# Nanobody design against an antitoxin VbhA domain-containing protein

Target, from Corynebacterium auriscanis: MLTDREVYRWLDGRIPASVDRTSALNDLDADEDEEAVMSLVAEAFEEGELSLEIVETLKREYPESGYPLESIEWYERQIIENSFEK

Starting nanobody, numbered sequentially along the chain: QVQLVETGGGLVQAGGSLRLSCAASGRTSDGYNIAWFRQAPGTEREFVALIRTNGDTEYADSVKGRFVISRDNDKNMAYLQMNSLKSEDTAIYYCGARFRFLRRGIDNAKRYQYWGQGTQVTVSS

Here is the predicted structure of the unmutated complex.
Amino acid sequence: MLTDREVYRWLDGRIPASVDRTSALNDLDADEDEEAVMSLVAEAFEEGELSLEIVETLKREYPESGYPLESIEWYERQIIENSFEK
Amino acid sequence: QVQLVETGGGLVQAGGSLRLSCAASGRTSDGYNIAWFRQAPGTEREFVALIRTNGDTEYADSVKGRFVISRDNDKNMAYLQMNSLKSEDTAIYYCGARFRFLRRGIDNAKRYQYWGQGTQVTVSS
């Protein structure tokens, strides 16, 4: 079980530097580590850089029903649906 | 698990005003931004206004200066005050909820996770 800060570092190492970290870094500076993770996940999704491999890890680290799992599952559905259109 | 219900629609004369309400059940106050869209027959849903959890707002150019979006986070309510109504404002108005960390595509209905059933607004000439 990773801490939120450990999840952030893991995620940061798996997405391109081109994904905007501004909001996530502000969250880290405020010790809002879960917020930082969720900010970076959203930016990666918006840039098309959120993979199903990353989604699987996020579901394991945030398994509780409701938020944030609900958002992670929504991202998963969007990624799958978009893959069928290509 | 968010349910949205719109109220306040109706028939109004051009130049008149209406206030729409969007009641949310479930957690929207800290996780979701709220928007209004509208849809006239034969068209796609069109963005009208958005209010973020922190109170920041965005408006479509067609409604700027006439419509005011607001929210009451304690009551899980959002409101759309519509003034100086025109016949082209006639539509079904929907409130929608989108995850607050999504920054792009506020005018893209596909980026919203929850929708209400809609309320009809008809503006007579």

All structures and outcomes here were computed, and nothing was measured in a laboratory.

## CDR1 and the middle of CDR3

Round 1 introduced p.Gly31Tyr in the binder's CDR1, and the modelled interaction became much stronger. Glycine had made no stable contact, whereas tyrosine rested against Tyr67 in a target loop. The ring probably supplied packing surface that glycine lacked. This variant became the working design.

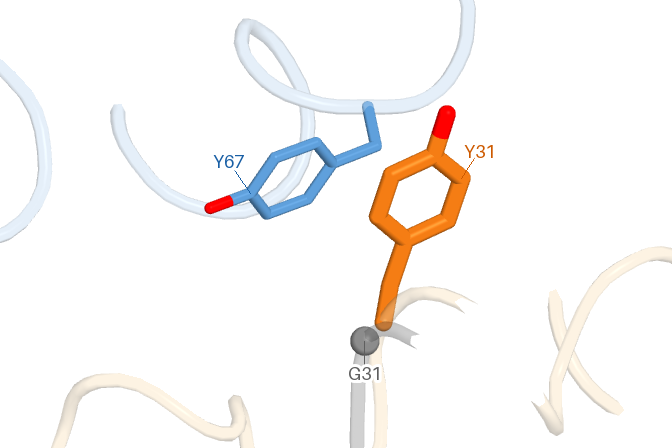
Close-up of p.Gly31Tyr with target Tyr67, showing the old side chain in gray, the new one in orange and the target in blue. These views use one predicted model apiece and draw its polar contacts as dashes; a bond that most other predictions lack is treated as absent in the text.

In round 2, p.Leu102Asn in CDR3 was predicted to be severely damaging and was dropped. Leucine had nestled against the target's helical residues Phe45, Glu46, Trp74 and Tyr75. Asparagine only hydrogen-bonded to Tyr75, and binder residues 101 and 103 also lost contacts. A polar amide seemed a poor substitute for a hydrocarbon in this largely aromatic patch.

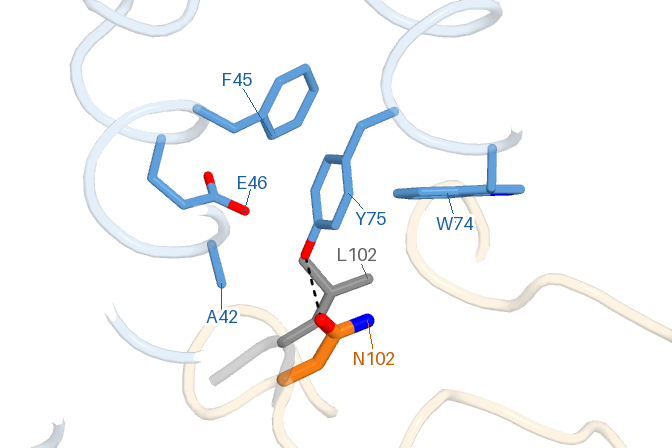
p.Leu102Asn with target Ala42, Phe45, Glu46, Trp74 and Tyr75.

Round 3 combined p.Tyr31Leu and p.Tyr32His in CDR1 with p.Lys110Ile in CDR3, and the modelled interaction weakened sharply. Previously, Tyr31 had packed against target Tyr67, Tyr32 had hydrogen-bonded to target Glu70, and Lys110 had grazed target Trp74. The variant had no reliable placement, so its contacts could not be read, and it was discarded.

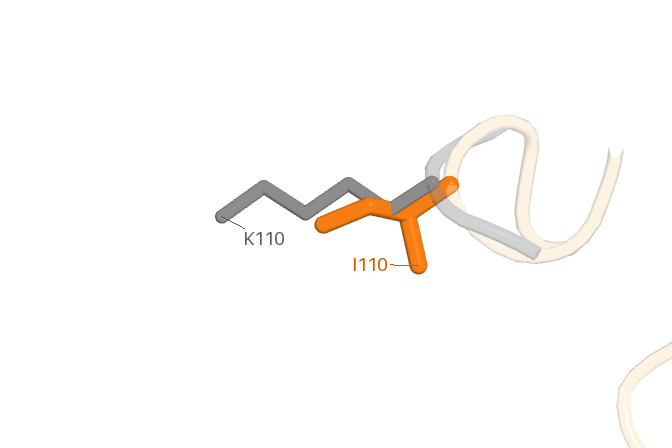
p.Lys110Ile overlaid on the earlier pose, with no target residue near enough to draw.

## The aromatic and acidic contacts of CDR3

Round 4 brought p.Phe99Arg, p.Arg103Trp and p.Tyr114Arg, all in CDR3, a set predicted to be highly damaging. Phe99 had lain against target Tyr67, Ser71 and Trp74. Arg103 had formed salt bridges with target Asp20 and Glu43, and Tyr114 had hydrogen-bonded to target Glu70. No dependable pose emerged, leaving the cause unresolved and the working design unchanged.

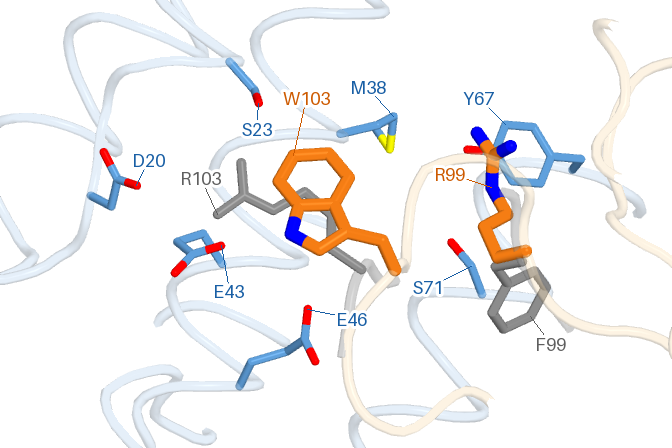
p.Phe99Arg and p.Arg103Trp overlaid on the earlier pose, with target Asp20, Ser23, Met38, Glu43, Glu46, Tyr67 and Ser71.

With p.Phe99Lys alone in round 5, the modelled interaction was far weaker. Lysine abandoned phenylalanine's partners, instead pairing with target Glu35 and touching Ala42. The binder shifted, gaining some contacts but losing those of Tyr31, Tyr32 and Arg100 with target Tyr67, Glu70 and Glu35, respectively. The phenyl ring apparently helped set the pose, and a new salt bridge did not compensate. Phe99 stayed.

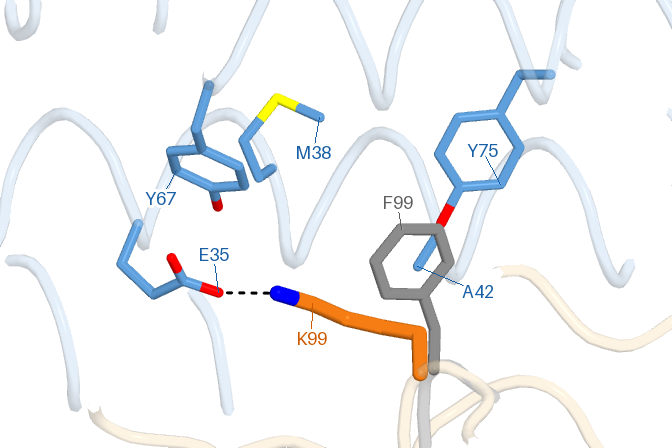
p.Phe99Lys, with the old binder overlaid on the new pose, beside target Glu35, Met38, Ala42, Tyr67 and Tyr75.

Round 6 tested p.Tyr32His, p.Phe99Leu and p.Arg104Tyr, together predicted to be very damaging. The changes removed the hydroxyl facing target Glu70, the ring at 99, and a CDR3 charge that had paired with target Glu43 and Glu47. Any of these could have mattered, but the binder could not be placed with confidence. None was kept.

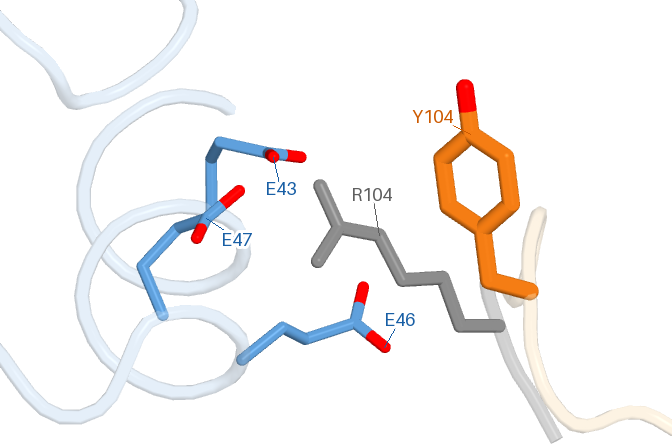
p.Arg104Tyr overlaid on the earlier pose, with target Glu43, Glu46 and Glu47.

The modelled interaction weakened greatly in round 7, with p.Tyr32Ser, p.Arg104Trp and p.Lys110Thr. Serine lacked the reach of the tyrosine that had met target Glu70, and tryptophan could not reproduce Arg104's salt bridges. Those were only possible explanations, since this rejected variant had no trustworthy pose.

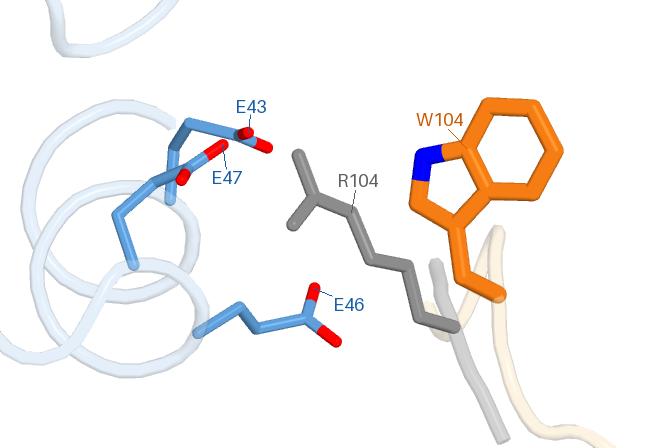
p.Arg104Trp overlaid on the earlier pose, with target Glu43, Glu46 and Glu47.

Round 8 made p.Arg103Lys, p.Arg111Leu and p.Gln113Ala in CDR3, a combination predicted to be advantageous. Lys103 lost the salt bridge to target Asp20 but kept the one to Glu43, now also packing against it, and retained hydrogen bonds to Ser23 and, through the backbone, Glu46. Leu111 only brushed target Phe45 and Trp74, giving up arginine's Phe45 packing and Glu46 salt bridge. Ala113 still touched Trp74, while binder Arg104 lost its pairing with Glu43. These contacts did not readily explain the gain. All three changes entered the working design.

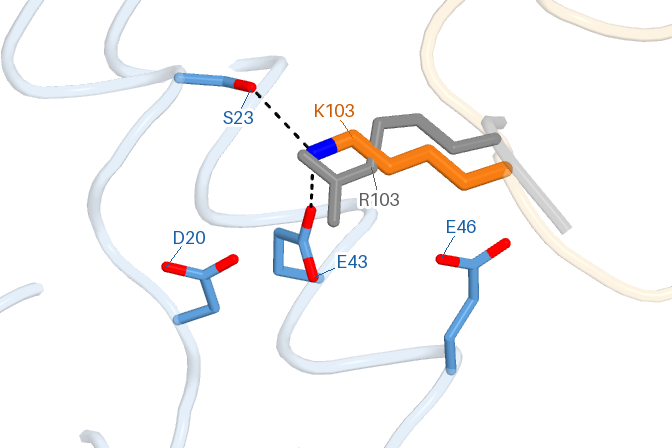
p.Arg103Lys with target Asp20, Ser23, Glu43 and Glu46.

## Around target Tyr67 and Trp74

In round 9, p.Tyr32Asn, p.Phe99Pro and p.Leu111Arg left the modelled interaction much weaker. Asn32 no longer reached target Glu70. Of Phe99's partners, now target Tyr67, Glu70, Ser71 and Trp74, proline kept only Trp74, and binder Tyr31 also lost Tyr67. Arg111 regained target Phe45 and binder Lys110 paired with target Glu85, but these gains evidently fell short. The set was dropped.

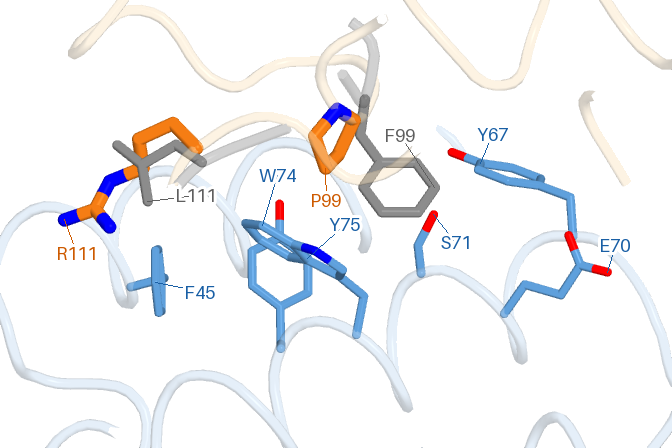
p.Phe99Pro and p.Leu111Arg with target Phe45, Tyr67, Glu70, Ser71, Trp74 and Tyr75.

Round 10 joined p.Tyr31Ile, p.Leu102His and p.Leu111Ile, and was predicted to be severely damaging. Ile31 still touched target Tyr67, and Ile111 settled against target Glu46. His102 hydrogen-bonded to target Glu46 and Tyr75 but lost Phe45 and Trp74, while binder Phe99 lost Tyr67. The trade of packing for polar bonds at 102 echoed round 2, although its share was not isolated. Nothing was carried forward.

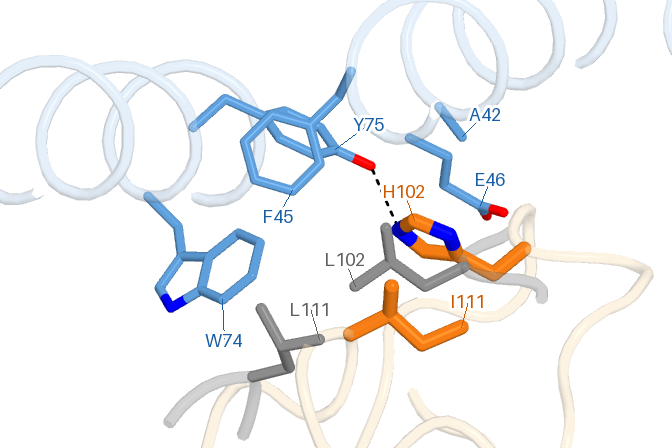
p.Leu102His and p.Leu111Ile with target Ala42, Phe45, Glu46, Trp74 and Tyr75.

For round 11, p.Tyr31Ser, p.Arg100Gly and p.Tyr112Phe gave a far weaker modelled interaction and were set aside. The changes removed the ring against target Tyr67 and the CDR3 charge paired with target Glu35. Tyr112, also in CDR3, had only skimmed target Trp74. The first two changes were plausible causes, but the pose was too uncertain to tell.

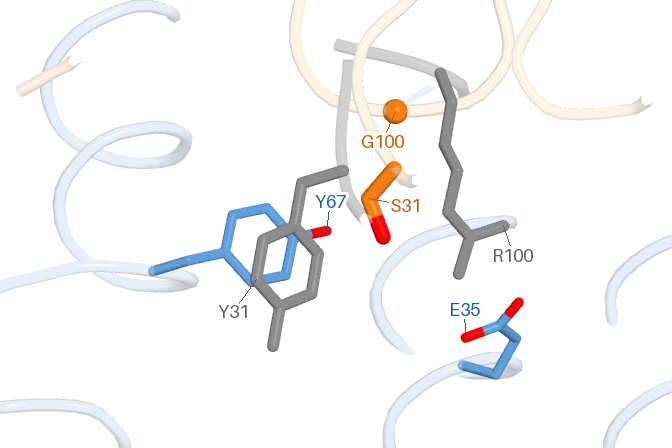
p.Tyr31Ser and p.Arg100Gly overlaid on the earlier pose, with target Glu35 and Tyr67.

Round 12 comprised p.Tyr31Ile, p.Tyr32Arg and p.Phe101Ser, predicted to be highly damaging as a group. Both CDR1 tyrosines went, along with a CDR3 ring that had covered target Glu35, Met38, Ser39 and Tyr67. Losing so much aromatic surface may have been responsible, though no credible pose was available to show it. The working design stood.

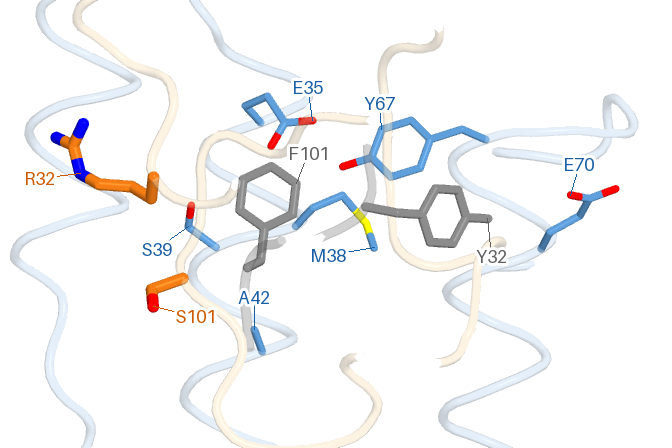
p.Phe101Ser and p.Tyr32Arg with target Glu35, Met38, Ser39, Ala42, Tyr67 and Glu70.

After p.Phe99Val, p.Arg104Tyr and p.Tyr114Asn in round 13, the modelled interaction was much weaker. In a shifted pose, Val99 made only glancing contact with target Ser71 and Tyr75, suggesting that it was too small to replace the ring. Tyr104 still leaned on target Glu46 but lost the backbone hydrogen bond to it and the Glu47 salt bridge. Asn114 lost target Glu70. The variant was rejected.

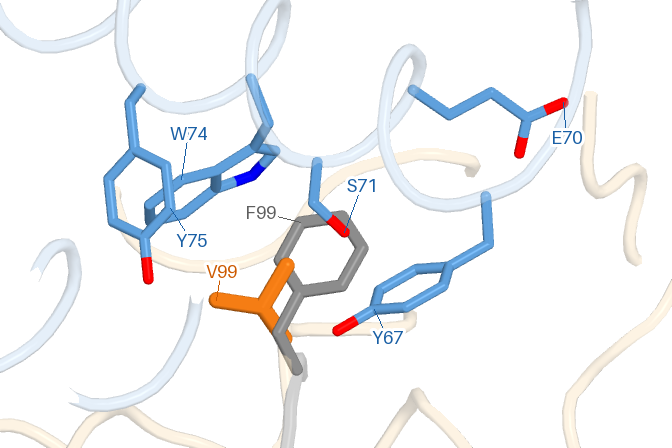
p.Phe99Val with target Tyr67, Glu70, Ser71, Trp74 and Tyr75.

## The Glu35 face and neighbouring binder positions

Round 14's single change, p.Phe101His, was predicted to be tolerated, with little effect either way. Histidine kept the packing against target Glu35, Met38 and Ser39, lost Tyr67, and added a hydrogen bond to Glu35. This partly polar helical surface seemed to accept either ring. The working design kept phenylalanine.

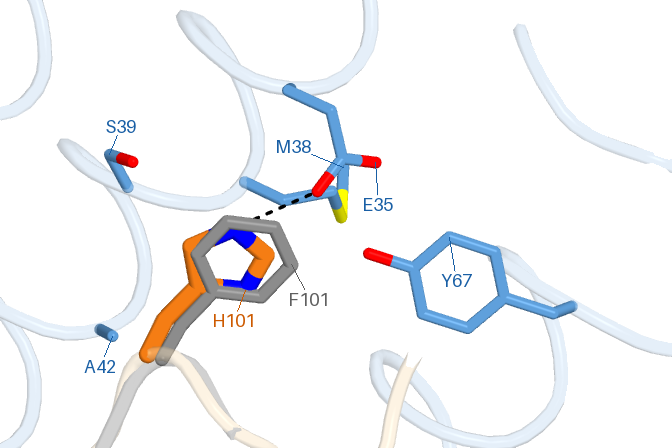
p.Phe101His with target Glu35, Met38, Ser39, Ala42 and Tyr67.

In round 15, p.Asp30Ser in CDR1 left the modelled interaction essentially unchanged. Neither side chain made lasting contact with the target, which probably explained why removing the charge mattered so little. It was not adopted.

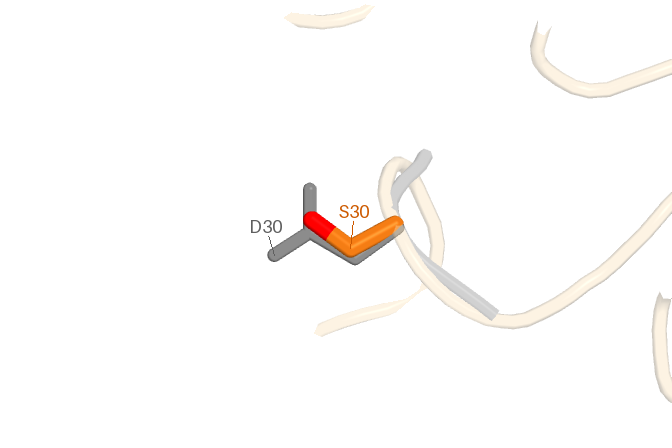
p.Asp30Ser, with no target residue near enough to draw.

Round 16 grouped p.Tyr32Gly, p.Phe101Leu and p.Leu102Thr, which were predicted to be very damaging. They removed a hydrogen-bond donor to target Glu70 and the ring over target Met38, and put a small polar residue where leucine had met target Phe45 and Trp74. With no reliable pose, their effects could not be separated, and all were discarded.

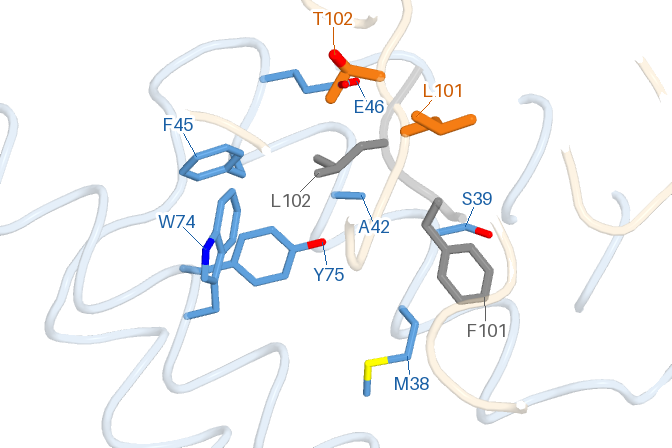
p.Leu102Thr and p.Phe101Leu overlaid on the earlier pose, with target Met38, Ser39, Ala42, Phe45, Glu46, Trp74 and Tyr75.

With p.Tyr31Gly, p.Lys103Arg and p.Leu111Phe in round 17, the modelled interaction became weaker. Gly31 lost target Tyr67. Arg103 kept its hydrogen bonds but lost target Glu43, which paired with binder Arg104 instead, and Phe111 packed against target Phe45. Round 1 suggested that the missing tyrosine contributed to the decline. The set was not retained.

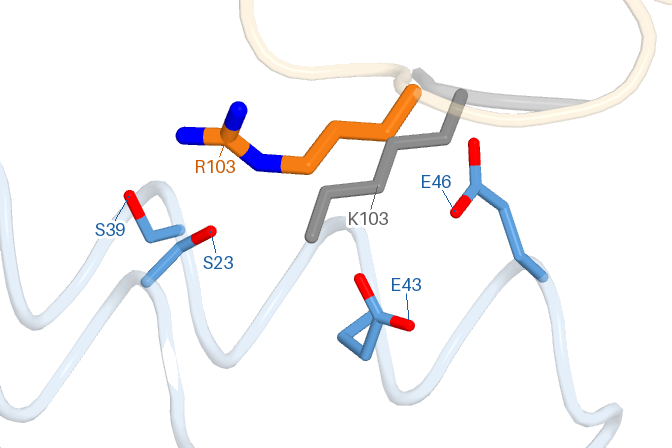
p.Lys103Arg with target Ser23, Ser39, Glu43 and Glu46.

Round 18 combined p.Thr28Ser, p.Arg100Lys and p.Phe101His, and the modelled interaction grew stronger. Position 28 in CDR1 stayed out of steady contact, and Lys100 preserved the salt bridge to target Glu35. His101 packed as in round 14 but now hydrogen-bonded to target Ser39 as well as Glu35. Because histidine alone had been neutral, the gain presumably depended on one or both accompanying changes. This became the working design.

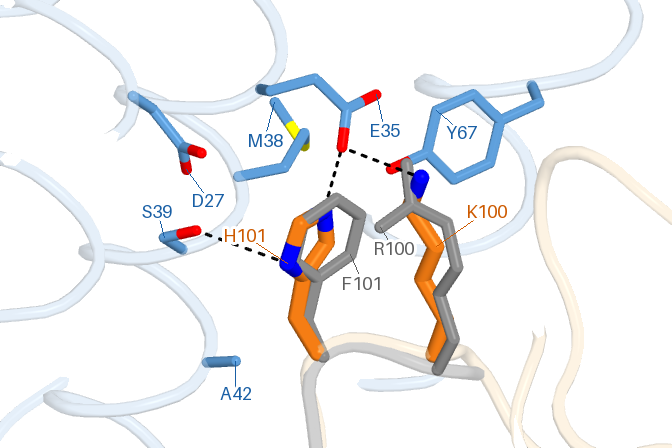
p.Phe101His and p.Arg100Lys with target Asp27, Glu35, Met38, Ser39, Ala42 and Tyr67.

## Around target Phe45 and Glu46

Round 19 introduced p.Leu102Phe, p.Arg104Ser and p.Tyr112Leu, together predicted to be damaging. Phe102 kept target Phe45, Glu46 and Trp74 but lost Tyr75. Ser104 hydrogen-bonded to target Glu46 but gave up packing against it and the Glu47 salt bridge. Leu112, like tyrosine, scarcely met target Trp74, and binder Ala113 lost that contact. A poorer fit, the lost charge or both may have been responsible, and the changes were dropped.

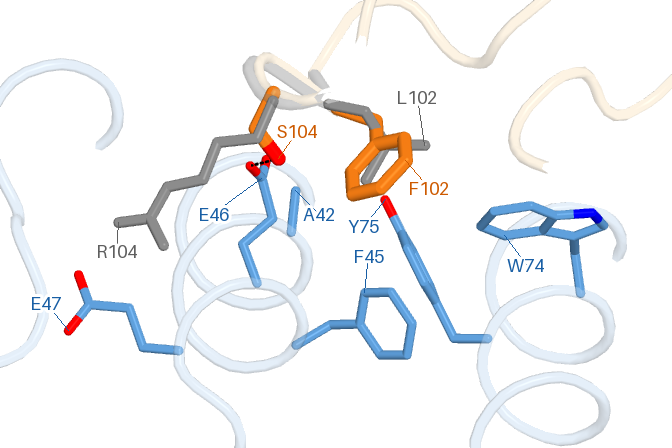
p.Leu102Phe and p.Arg104Ser with target Ala42, Phe45, Glu46, Glu47, Trp74 and Tyr75.

## The whole interface

The best design overall came from round 18, with a confidently modelled interface and a predicted interaction much stronger than the starting one. It carried p.Thr28Ser, p.Gly31Tyr, p.Arg100Lys, p.Phe101His, p.Arg103Lys, p.Arg111Leu and p.Gln113Ala.

Final sequence: QVQLVETGGGLVQAGGSLRLSCAASGRSSDYYNIAWFRQAPGTEREFVALIRTNGDTEYADSVKGRFVISRDNDKNMAYLQMNSLKSEDTAIYYCGARFKHLKRGIDNAKLYAYWGQGTQVTVSS

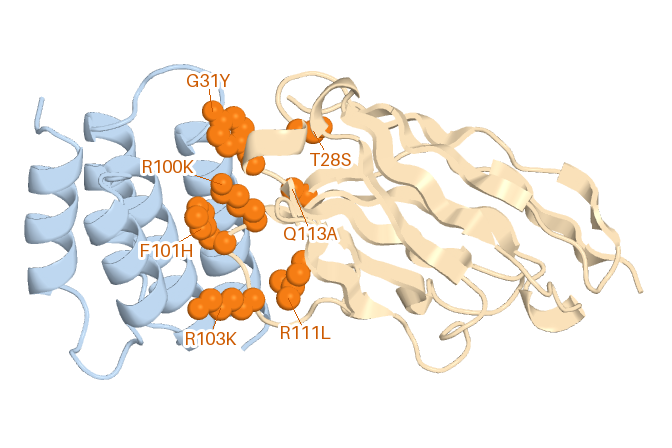
The final complex, with the target in pale blue, the binder in pale orange and side chains that differ from the start as orange spheres.

The predictions favored a hydrophobic centre bordered by positive charges and hydrogen-bond donors. Single changes gave the clearest support for three binder residues: Tyr31 against target Tyr67, Phe99 across target Tyr67, Glu70, Ser71 and Trp74, and Leu102 against target Phe45, Glu46, Trp74 and Tyr75. Position 101 accepted either phenylalanine or histidine over target Glu35, Met38 and Ser39.

Evidence for the border came only from combined changes. There the predictions favored binder Lys100, Lys103 and Arg104 opposite target Glu35, Glu43 and Glu47, with the backbone of 103 and 104 bonded to target Glu46. They also favored keeping binder Tyr32 and Tyr114 as donors to target Glu70, while small Ala113 sufficed against target Trp74.

The changes to avoid, on these predictions, were polar replacements at 102, loss of the ring at 31 or 99, and probably loss of the tyrosine at 32 or the charge at 100 or 104. New salt bridges and hydrogen bonds did not make up for lost packing against the target's aromatic residues.